Changes to a nanobody against ribonuclease VapC

The target was ribonuclease VapC from Acidobacteriota.

Target sequence: MTSILIDSDILIEVSRGRDAGLVTKWDSLARSQAVLVCSPVTVAELWHGARPQEHKILEDLFAVIQCVPIDLEIGRRAGDYLRVFAKSHSVELGDALIAATASLHGLELWTRNRRHYPMKGLAFF

Starting nanobody, numbered sequentially along its chain: EVQLVESGGGLVQAGGSLRLSCAASGFTFDGYNSYWYRQAPGKEREWVAAIFFSGITIYADSVKGRFTISRDNSKNTVYLQMNSLKPEDTAVYYCNVRSLSGGRGAESYWGQGTQVTVSS

Folding the sequences together gives this model.
């Protein structure tokens, strides 16, 4: 049983249903005892990219996911990550904030793009 | 050896309050994320609340505004304050802690559970 921080790319694919394996994995986790969480960054990215017909699907997805707030300590750690990895690994602010949330709270990060997350001490789902 | 002991359960009228305690020995909570789960008869165990080692709290929607998880590191104890109790809150409540090692060697410990019964 685990706490899983879900990256935007995962939720985009789940919401659009193009990857049957991801949808199956999502359904299994949603019925499990896993604690599913996301970042406000992810919420913003999903709603920014949502088409009108996708609003209901997103509401259903976020009904089983709890949002972890971004505070000063997450911001500081994200800044440190950017100082080290922005150029070398093309880490963007959103990636850095998600990574900081995972490492600061001891969460397993679920993502398709591990190369965006070179930070030491991250656990991946 | 890590041990978790829940206490504070009991019988209470709807609208009442209880405070559950989860006392730890063999470790300190400041290295772990802590969770409350509950299991009603004939149902699967469900997550109720979490407090991360950082102090951030999150709640299941069914208990938001009524339940508060907290931690006192000096007493090695995690609490669940349950207010405005409803009959559907009737369950065995379990304390759970998980190490911050993530998926590599993550350790998970459970208490024995404490019964909460809410009469209508």
């Amino acid at each position: 049983m685990t706490s899983i921080l879900i990256d935007s790319d995962i939720l985009i694919e789940v919401s659009r249903g193009r990857d049957a394996g991801l949808v199956t994995k999502w359904d299994s986790l949603a019925r499990s005892q896993a604690v599913l969480v996301c970042s406000p960054v992810t919420v913003a990215e999903l709603w920014h990219g949502a088409r009108p017909q996708e609003h209901k699907i997103l509401e259903d997805l976020f009904a089983v996911i709890q949002c972890v707030p971004i505070d000063l300590e997450i911001g500081r750690r994200a800044g440190d990550y950017l100082r080290v990895f922005a150029k070398s690994h093309s880490v963007e602010l959103g990636d850095a904030l998600i990574a900081a949330t995972a490492s600061l709270h001891g969460l397993e990060l679920w993502t398709r793009n591990r190369r965006h997350y070179p930070m030491k001490g991250l656990a991946f789902f | 050896e890590v041990q978790l002991v829940e206490s504070g359960g009991g019988l209470v009228q709807a609208g009442g309050s209880l405070r559950l305690s989860c006392a730890a020995s063999g470790f300190t909570f400041d290295g772990y994320n802590s969770y409350w789960y509950r299991q009603a008869p004939g149902k699967e165990r469900e997550w109720v609340a979490a407090i991360f080692f950082s102090g951030i709290t999150i709640y299941a929607d069914s208990v938001k505004g009524r339940f508060t998880i907290s931690r006192d590191n000096s007493k090695n104890t995690v609490y669940l304050q349950m207010n405005s109790l409803k009959p559907e809150d009737t369950a065995v409540y379990y304390c759970n802690v998980r190490s911050l090692s993530g998926g590599r060697g993550a350790e998970s410990y459970w208490g024995q559970g404490t019964q909460v019964t809410v009469s209508s």

All structures and binding effects were predicted from computer models, not measured.

Mutant 1. S108N changed a serine in the binder's CDR3 loop that had no steady contact with the target. The resulting complex was predicted to be about as tight as that of the parent sequence, here the starting nanobody. Asn108 found no lasting partner either, which probably explained the indifference. Elsewhere, binder Arg98 lost its hydrogen bond to the backbone of target Thr2 at no evident cost. The change was not kept.

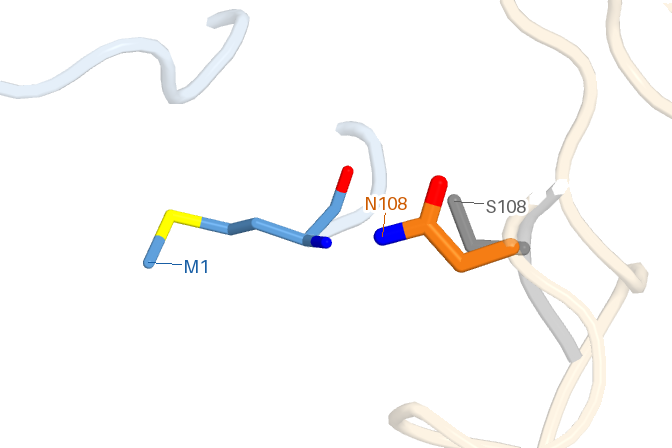
S108N is shown with the old side chain in gray, the new one in orange and target Met1 in blue. Here and below, any dashes link polar atoms that lie close in one sampled model; the text follows the consensus of the predictions, so the two can differ.

Mutant 2. F52H, S54E and Y59F altered CDR2. Binder Phe52 had rested against target His105 and Leu107, Ser54 had hydrogen-bonded to His105, and Tyr59 had grazed target Gln66. Engineered into the parent sequence, the changes greatly loosened predicted binding and were dropped. The model could not place this mutant reliably. A smaller, more polar ring and a new charge may have disturbed the fit around His105, but their effects could not be separated.

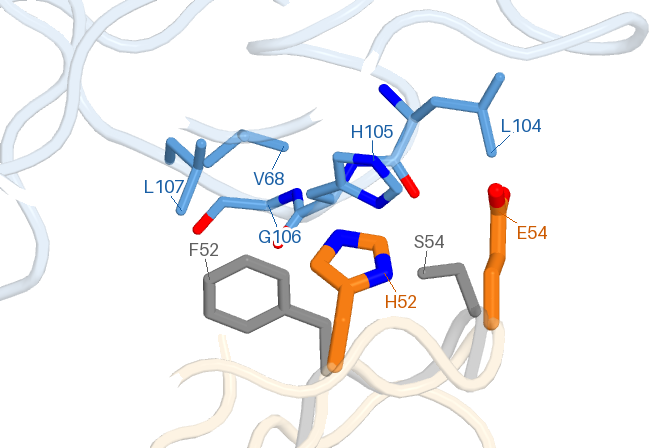
F52H and S54E are overlaid on the parent's pose, with target Val68, His105 and Leu107.

Mutant 3. N33F and F52D replaced binder Asn33, a CDR1 residue hydrogen-bonded to the backbone of target His105, and Phe52, which lay against that same histidine. The predicted verdict on binding was much worse, and the parent sequence stayed. No dependable binding arrangement emerged. A phenylalanine side chain cannot supply asparagine's hydrogen bond, and aspartate is costly to bury, so either change could have been responsible.

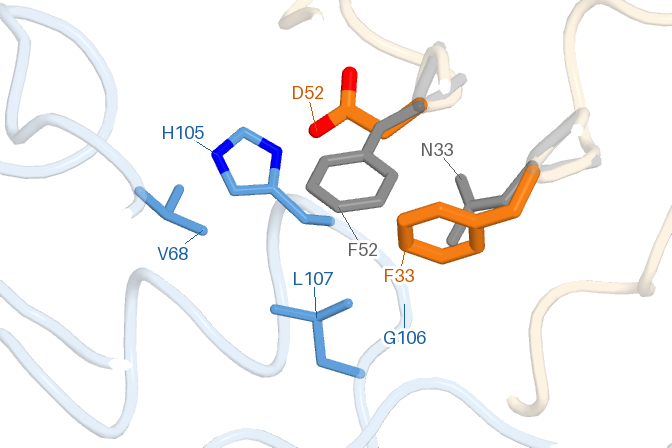
N33F and F52D are overlaid on the parent's pose, with target His105, Gly106 and Leu107.

Mutant 4. F52S and F53L removed two binder rings that touched target His105, while R98G removed an arginine that lay along target Met1 and Thr2 and hydrogen-bonded to their backbone. Swapped into the parent sequence, the changes severely impaired modelled binding and were discarded. The binder's position became uncertain, plausibly because side-chain surface had been stripped from two parts of the interface at once.

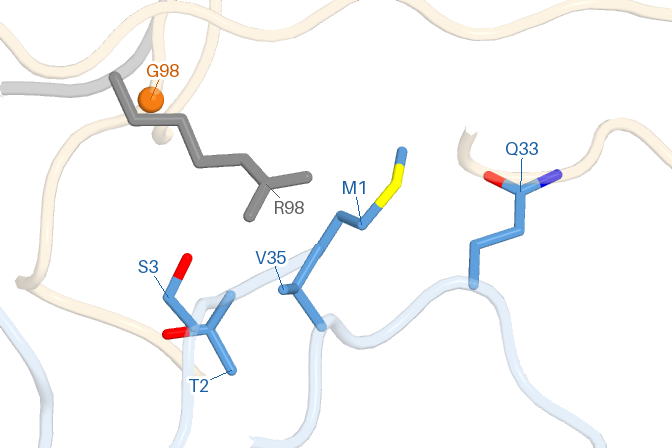
R98G is overlaid on the parent's pose, with target Met1, Thr2 and Ser3.

Mutant 5. F52Y added a hydroxyl to the binder ring beside target His105 and Leu107, and L100Q replaced a CDR3 leucine that touched target Gly106. The complex was predicted to be far looser than with the parent sequence, which was retained. New contacts could not be assigned. Both changes made nonpolar contact residues more polar, and the new groups may have had to shed water without finding hydrogen-bond partners.

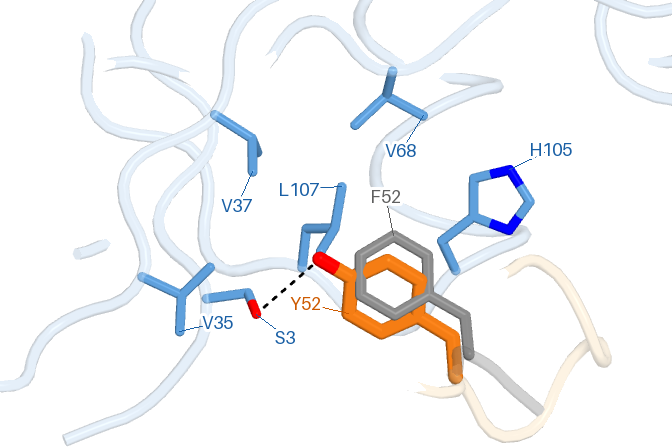
F52Y is shown with target Ser3, Val35, Val37, Val68, His105 and Leu107.

Mutant 6. Y35V, L100I and G103S came together. Binder Tyr35 had hydrogen-bonded to target Ser3 and leaned on target Val35, Leu100 had met target Gly106, and Gly103 had brushed target Glu108. Built into the parent sequence, the changes loosened predicted binding and were not kept. The model gave no trustworthy placement. Valine lacks tyrosine's reach and hydroxyl, which offered one explanation, although the CDR3 changes may also have mattered.

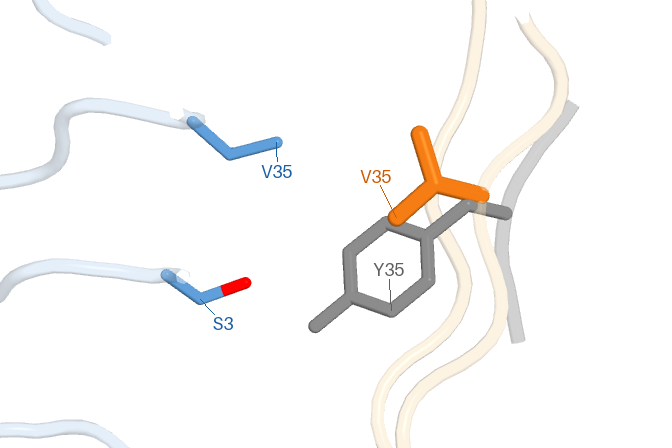
Binder change Y35V is shown with target Ser3 and Val35.

Mutant 7. Y35M alone replaced the binder tyrosine that touched target Ser3 and Val35. The computed verdict was a large loss of binding, so the parent sequence stood. No reliable complex was modelled, but here the loss belonged to a single position. Methionine is sizeable and hydrophobic, so the site appeared to need something more specific: the flat ring, its hydroxyl or both.

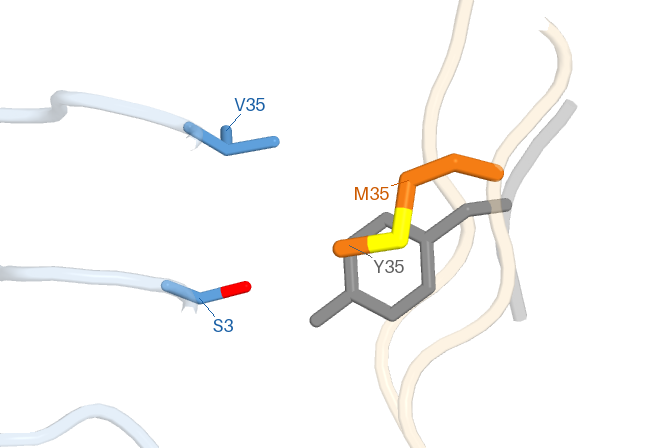
Binder change Y35M is shown with target Ser3 and Val35.

Mutant 8. I58T and G103E changed two lightly engaged binder residues. Ile58 had skimmed target Val35, Val37, Gln66 and Cys67, and Gly103 had just reached target Glu108. Introduced into the parent sequence, the pair sharply impaired predicted binding and was dropped. The docking was uncertain, and the faint original contacts did not explain so large a loss. Added polarity near the valines, or repulsion between the new glutamate and Glu108, may have contributed.

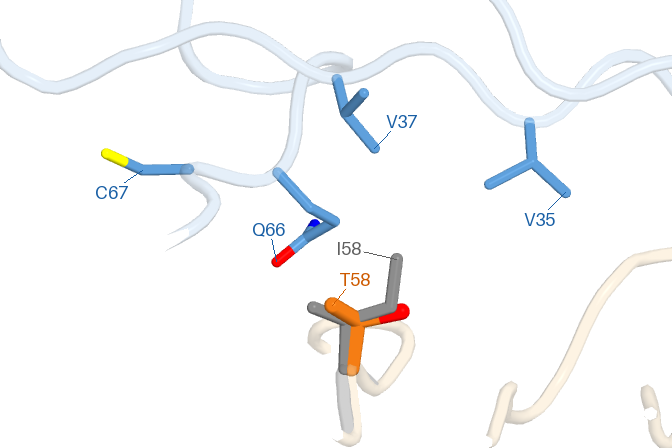
I58T is overlaid on the parent's pose, with target Val35, Val37, Gln66 and Cys67.

Mutant 9. Y59T and G103I replaced binder residues in glancing contact with target Gln66 and Glu108, respectively. The complex was expected to be about as tight as with the parent sequence, which remained in place. Thr59 still grazed Gln66, while Ile103 made no steady contact. Hydrogen bonds from binder Lys64 to target Gln66 and from binder Arg98 to target Thr2 disappeared, suggesting that neither was essential.

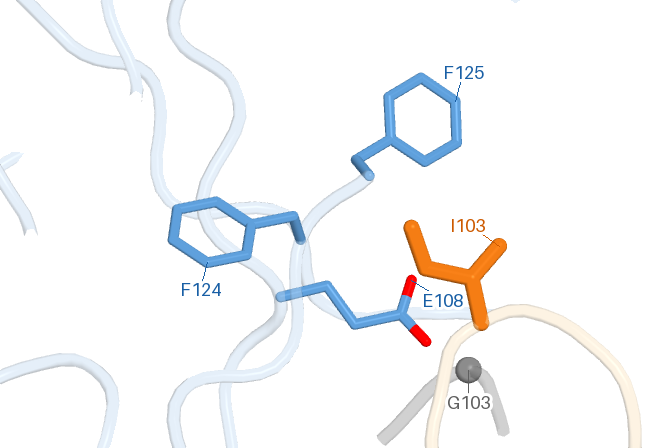
G103I is shown with target Glu108, Phe124 and Phe125.

Mutant 10. F52Y and G103K changed the binder ring against target His105 and Leu107 and the glycine near target Glu108. Engineered into the parent sequence, they greatly loosened computed binding and were rejected. The binder could not be placed with confidence. Both mutants carrying F52Y had fared badly, hinting that the site could not accommodate a hydroxyl, although neither tested that change alone.

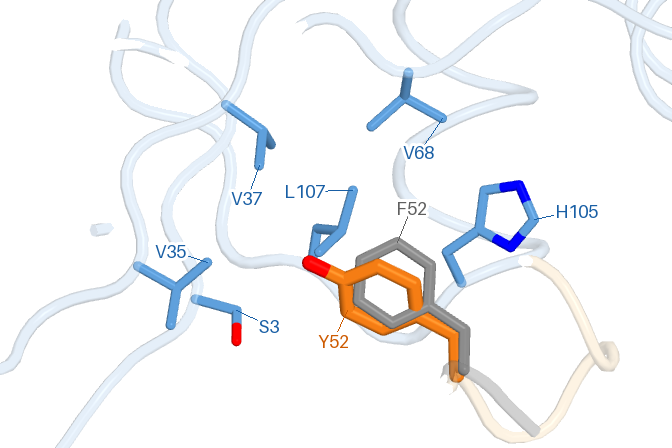
F52Y is shown among target Val35, Val37, Val68, His105 and Leu107.

Mutant 11. N33D, I56A and R98Y spanned all three binding loops. Binder Asn33 had bonded to the backbone of target His105, Ile56 had pressed on target Pro69 and His105, and Arg98 had held target Met1 and Thr2. The predicted verdict was much weaker binding, and none was kept. With no dependable structure, the cause stayed open. Aspartate cannot donate a hydrogen bond as asparagine does, and alanine would have given up most of isoleucine's packing.

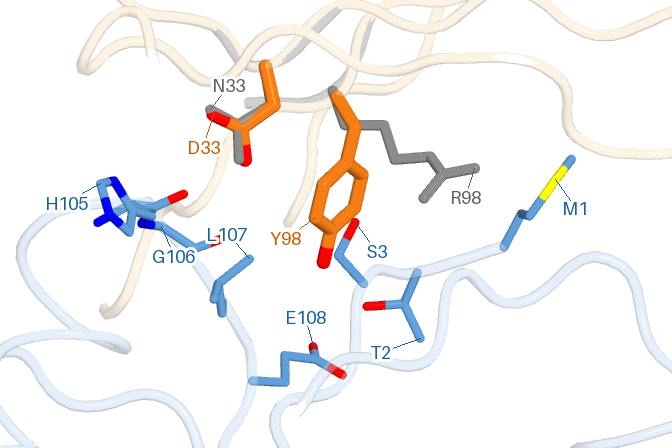
R98Y and N33D are overlaid on the parent's pose, with target Met1, Thr2, His105 and Gly106.

Mutant 12. S54P and R98P replaced binder residues that hydrogen-bonded to target His105 and to the target's first two residues, respectively. Swapped into the parent sequence, the prolines badly impaired predicted binding and were discarded. The model settled on no clear arrangement. Proline offers no side-chain hydrogen bond and restricts the backbone, so either loop may have lost its shape as well as its contacts.

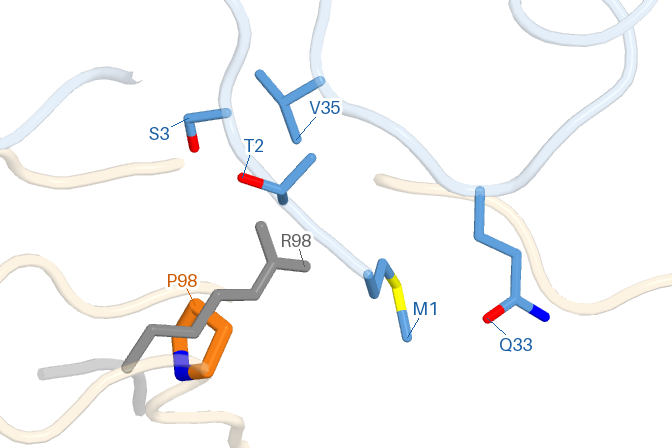
R98P is overlaid on the parent's pose, with target Met1, Thr2 and Ser3.

Mutant 13. I56Y replaced the CDR2 isoleucine that sat against target Pro69 and His105. The complex was predicted to be far tighter than with the parent sequence, and this mutant became the new parent. Tyr56 kept both contacts and also reached target Val68, probably because its broad ring covered more of this largely nonpolar patch. The gain came even though binder Arg98 lost its hydrogen bond to target Thr2.

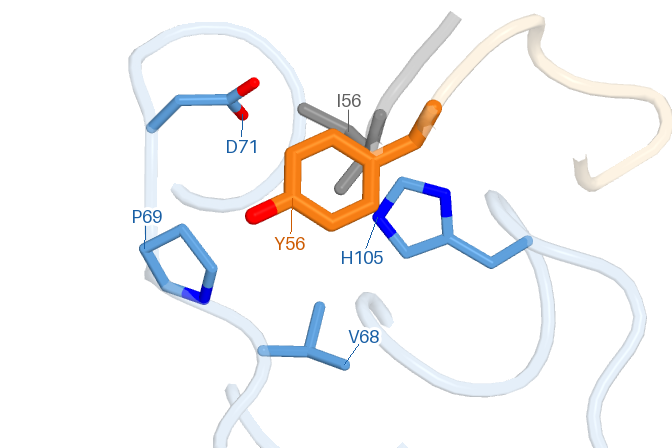
I56Y is shown with target Val68, Pro69, Asp71 and His105.

Mutant 14. N96F, R98N and L100V altered CDR3. In the parent sequence, Asn96 had no steady partner, Arg98 lay against target Met1 and Thr2 and bonded to the Met1 backbone, and Leu100 touched target Thr2 and Gly106. Together the changes tightened predicted binding, and all were carried forward. Phe96 now rested on Thr2, Asn98 hydrogen-bonded to it, and Val100 kept the Gly106 contact. A ring beside a shorter polar side chain may have fitted the target's N-terminus better, though no single change could be credited.

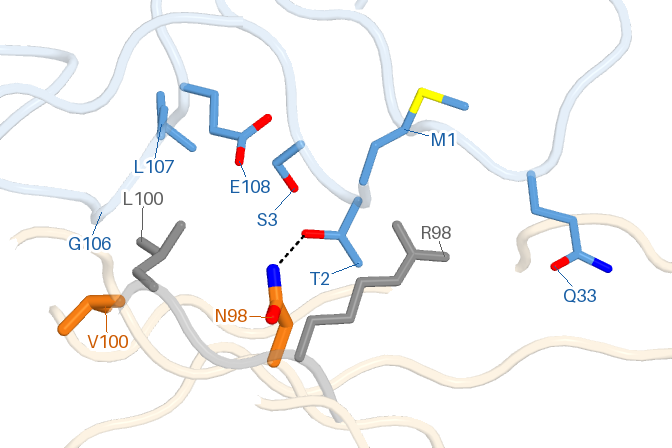
R98N and L100V are shown with target Met1, Thr2, Gly106 and Glu108.

Mutant 15. Y35S shortened binder Tyr35, which by now hydrogen-bonded to target Thr2 and Ser3 and lay against target Thr2 and Val35. The modelled verdict was far weaker binding, so tyrosine stayed. Ser35 made no lasting contact with the target. Serine retained a hydroxyl but apparently could not deliver it far enough. Taken with the valine and methionine mutants, this suggested that the site favored tyrosine's combination of reach, packing surface and polar tip.

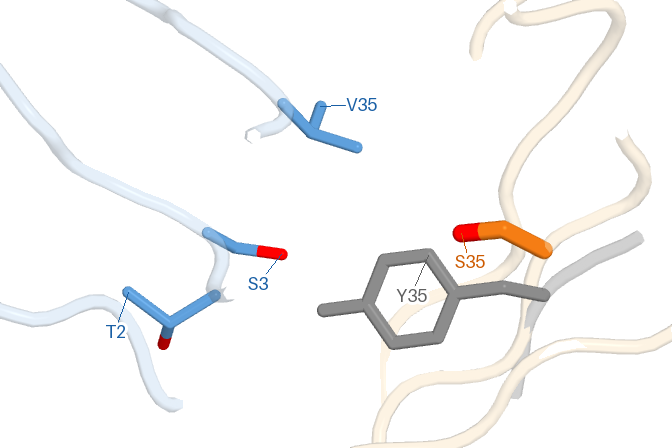
Binder change Y35S is shown with target Thr2, Ser3 and Val35.

Mutant 16. Y56I and F96N restored two starting residues, and N98G removed a side chain. Binder Tyr56 had covered target Val68, Pro69 and His105, while Phe96 and Asn98 had engaged target Thr2. Placed in the parent sequence, the changes impaired predicted binding and were not kept. Ile56 touched only His105, Asn96 lay against target Met1 and bonded to its backbone, and Gly98 merely brushed Met1. Binder Tyr37, Lys64 and Val100 gained contacts with target Met1, Gln66 and Glu108, respectively, but these apparently did not repay the losses.

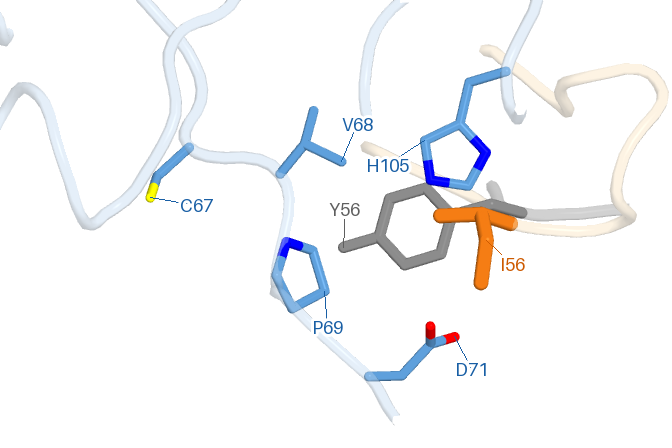
Y56I is shown with target Val68, Pro69 and His105.

Mutant 17. F53K and Y59H changed CDR2, where Phe53 had lain against target Leu104, His105 and Gly106, and Tyr59 had grazed target Gln66. The complex was predicted to be tighter than with the parent sequence, and both changes were adopted. Lys53 still touched His105 and Gly106, His59 still grazed Gln66, and binder Val100 gained contacts with target Glu108 and Ala123. Lysine's hydrocarbon stem may have stood in for the ring while the binder settled slightly differently, but the local contacts did not explain the gain.

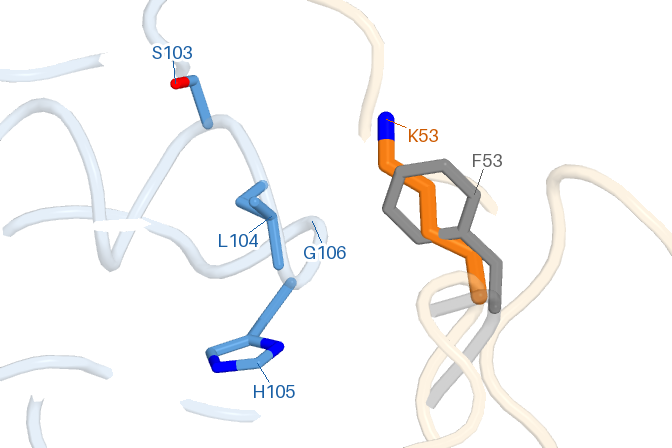
F53K is shown with target Ser103, Leu104, His105 and Gly106.

Mutant 18. K53W, I58H and N98T replaced binder Lys53, which touched target His105 and Gly106, Ile58, which rested on target Gln66, and Asn98, which bonded to target Thr2. Engineered into the parent sequence, they greatly loosened predicted binding and were dropped. No reliable placement emerged. Tryptophan's bulk, histidine's polarity or threonine's shorter reach could each have contributed.

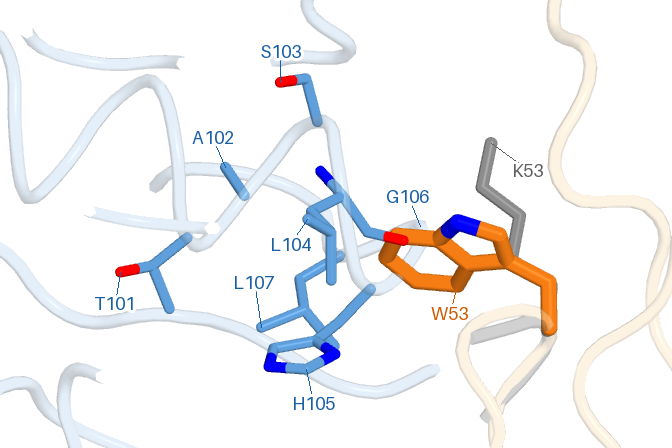
K53W is overlaid on the parent's pose, with target Leu104, His105 and Gly106.

The best design overall was mutant 17, carrying F53K, I56Y, Y59H, N96F, R98N and L100V. It was predicted to bind far better than the starting nanobody, and its interface was modelled with confidence.

Final sequence: EVQLVESGGGLVQAGGSLRLSCAASGFTFDGYNSYWYRQAPGKEREWVAAIFKSGYTIHADSVKGRFTISRDNSKNTVYLQMNSLKPEDTAVYYCFVNSVSGGRGAESYWGQGTQVTVSS

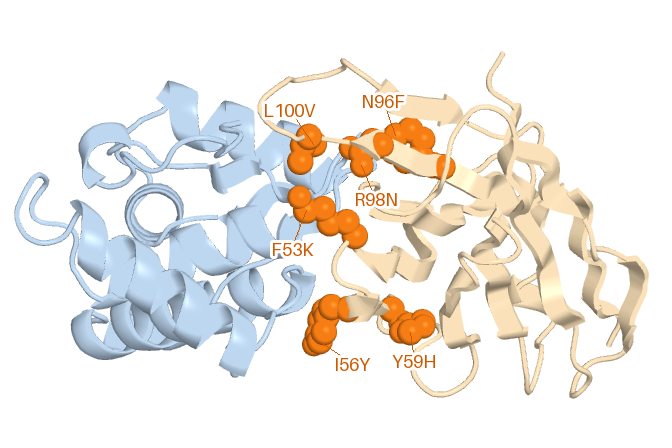
The whole final complex is shown with the target in pale blue, the binder in pale orange and the side chains that differ from the start as orange spheres.

The predictions favored a binder that surrounded target His105, with Asn33 and Ser54 supplying hydrogen bonds and Phe52 and Tyr56 supplying rings. Tyr56, which extended over target Val68 and Pro69, gave the only gain traced to a single change. Binder position 53 did not need a ring, since lysine served there. The other well-supported preference was tyrosine at binder position 35, reaching target Ser3 and Val35. Nearby, framework Tyr37 and Arg45 met target Gln33, and Trp47 met target Val35 and Gln66, although these framework residues were never varied.

In CDR3, the predictions favored, as a set, aromatic Phe96 and hydrogen-bonding Asn98 at the target's N-terminus, with compact, nonpolar Val100 against target Gly106, Glu108 and Ala123. Binder positions 59, 103 and 108 tolerated at least some changes. The models disfavored replacing Tyr35 and, on evidence from combined changes only, replacing Phe52 even with tyrosine, losing Asn33, making Ile58 polar or putting prolines at positions 54 and 98.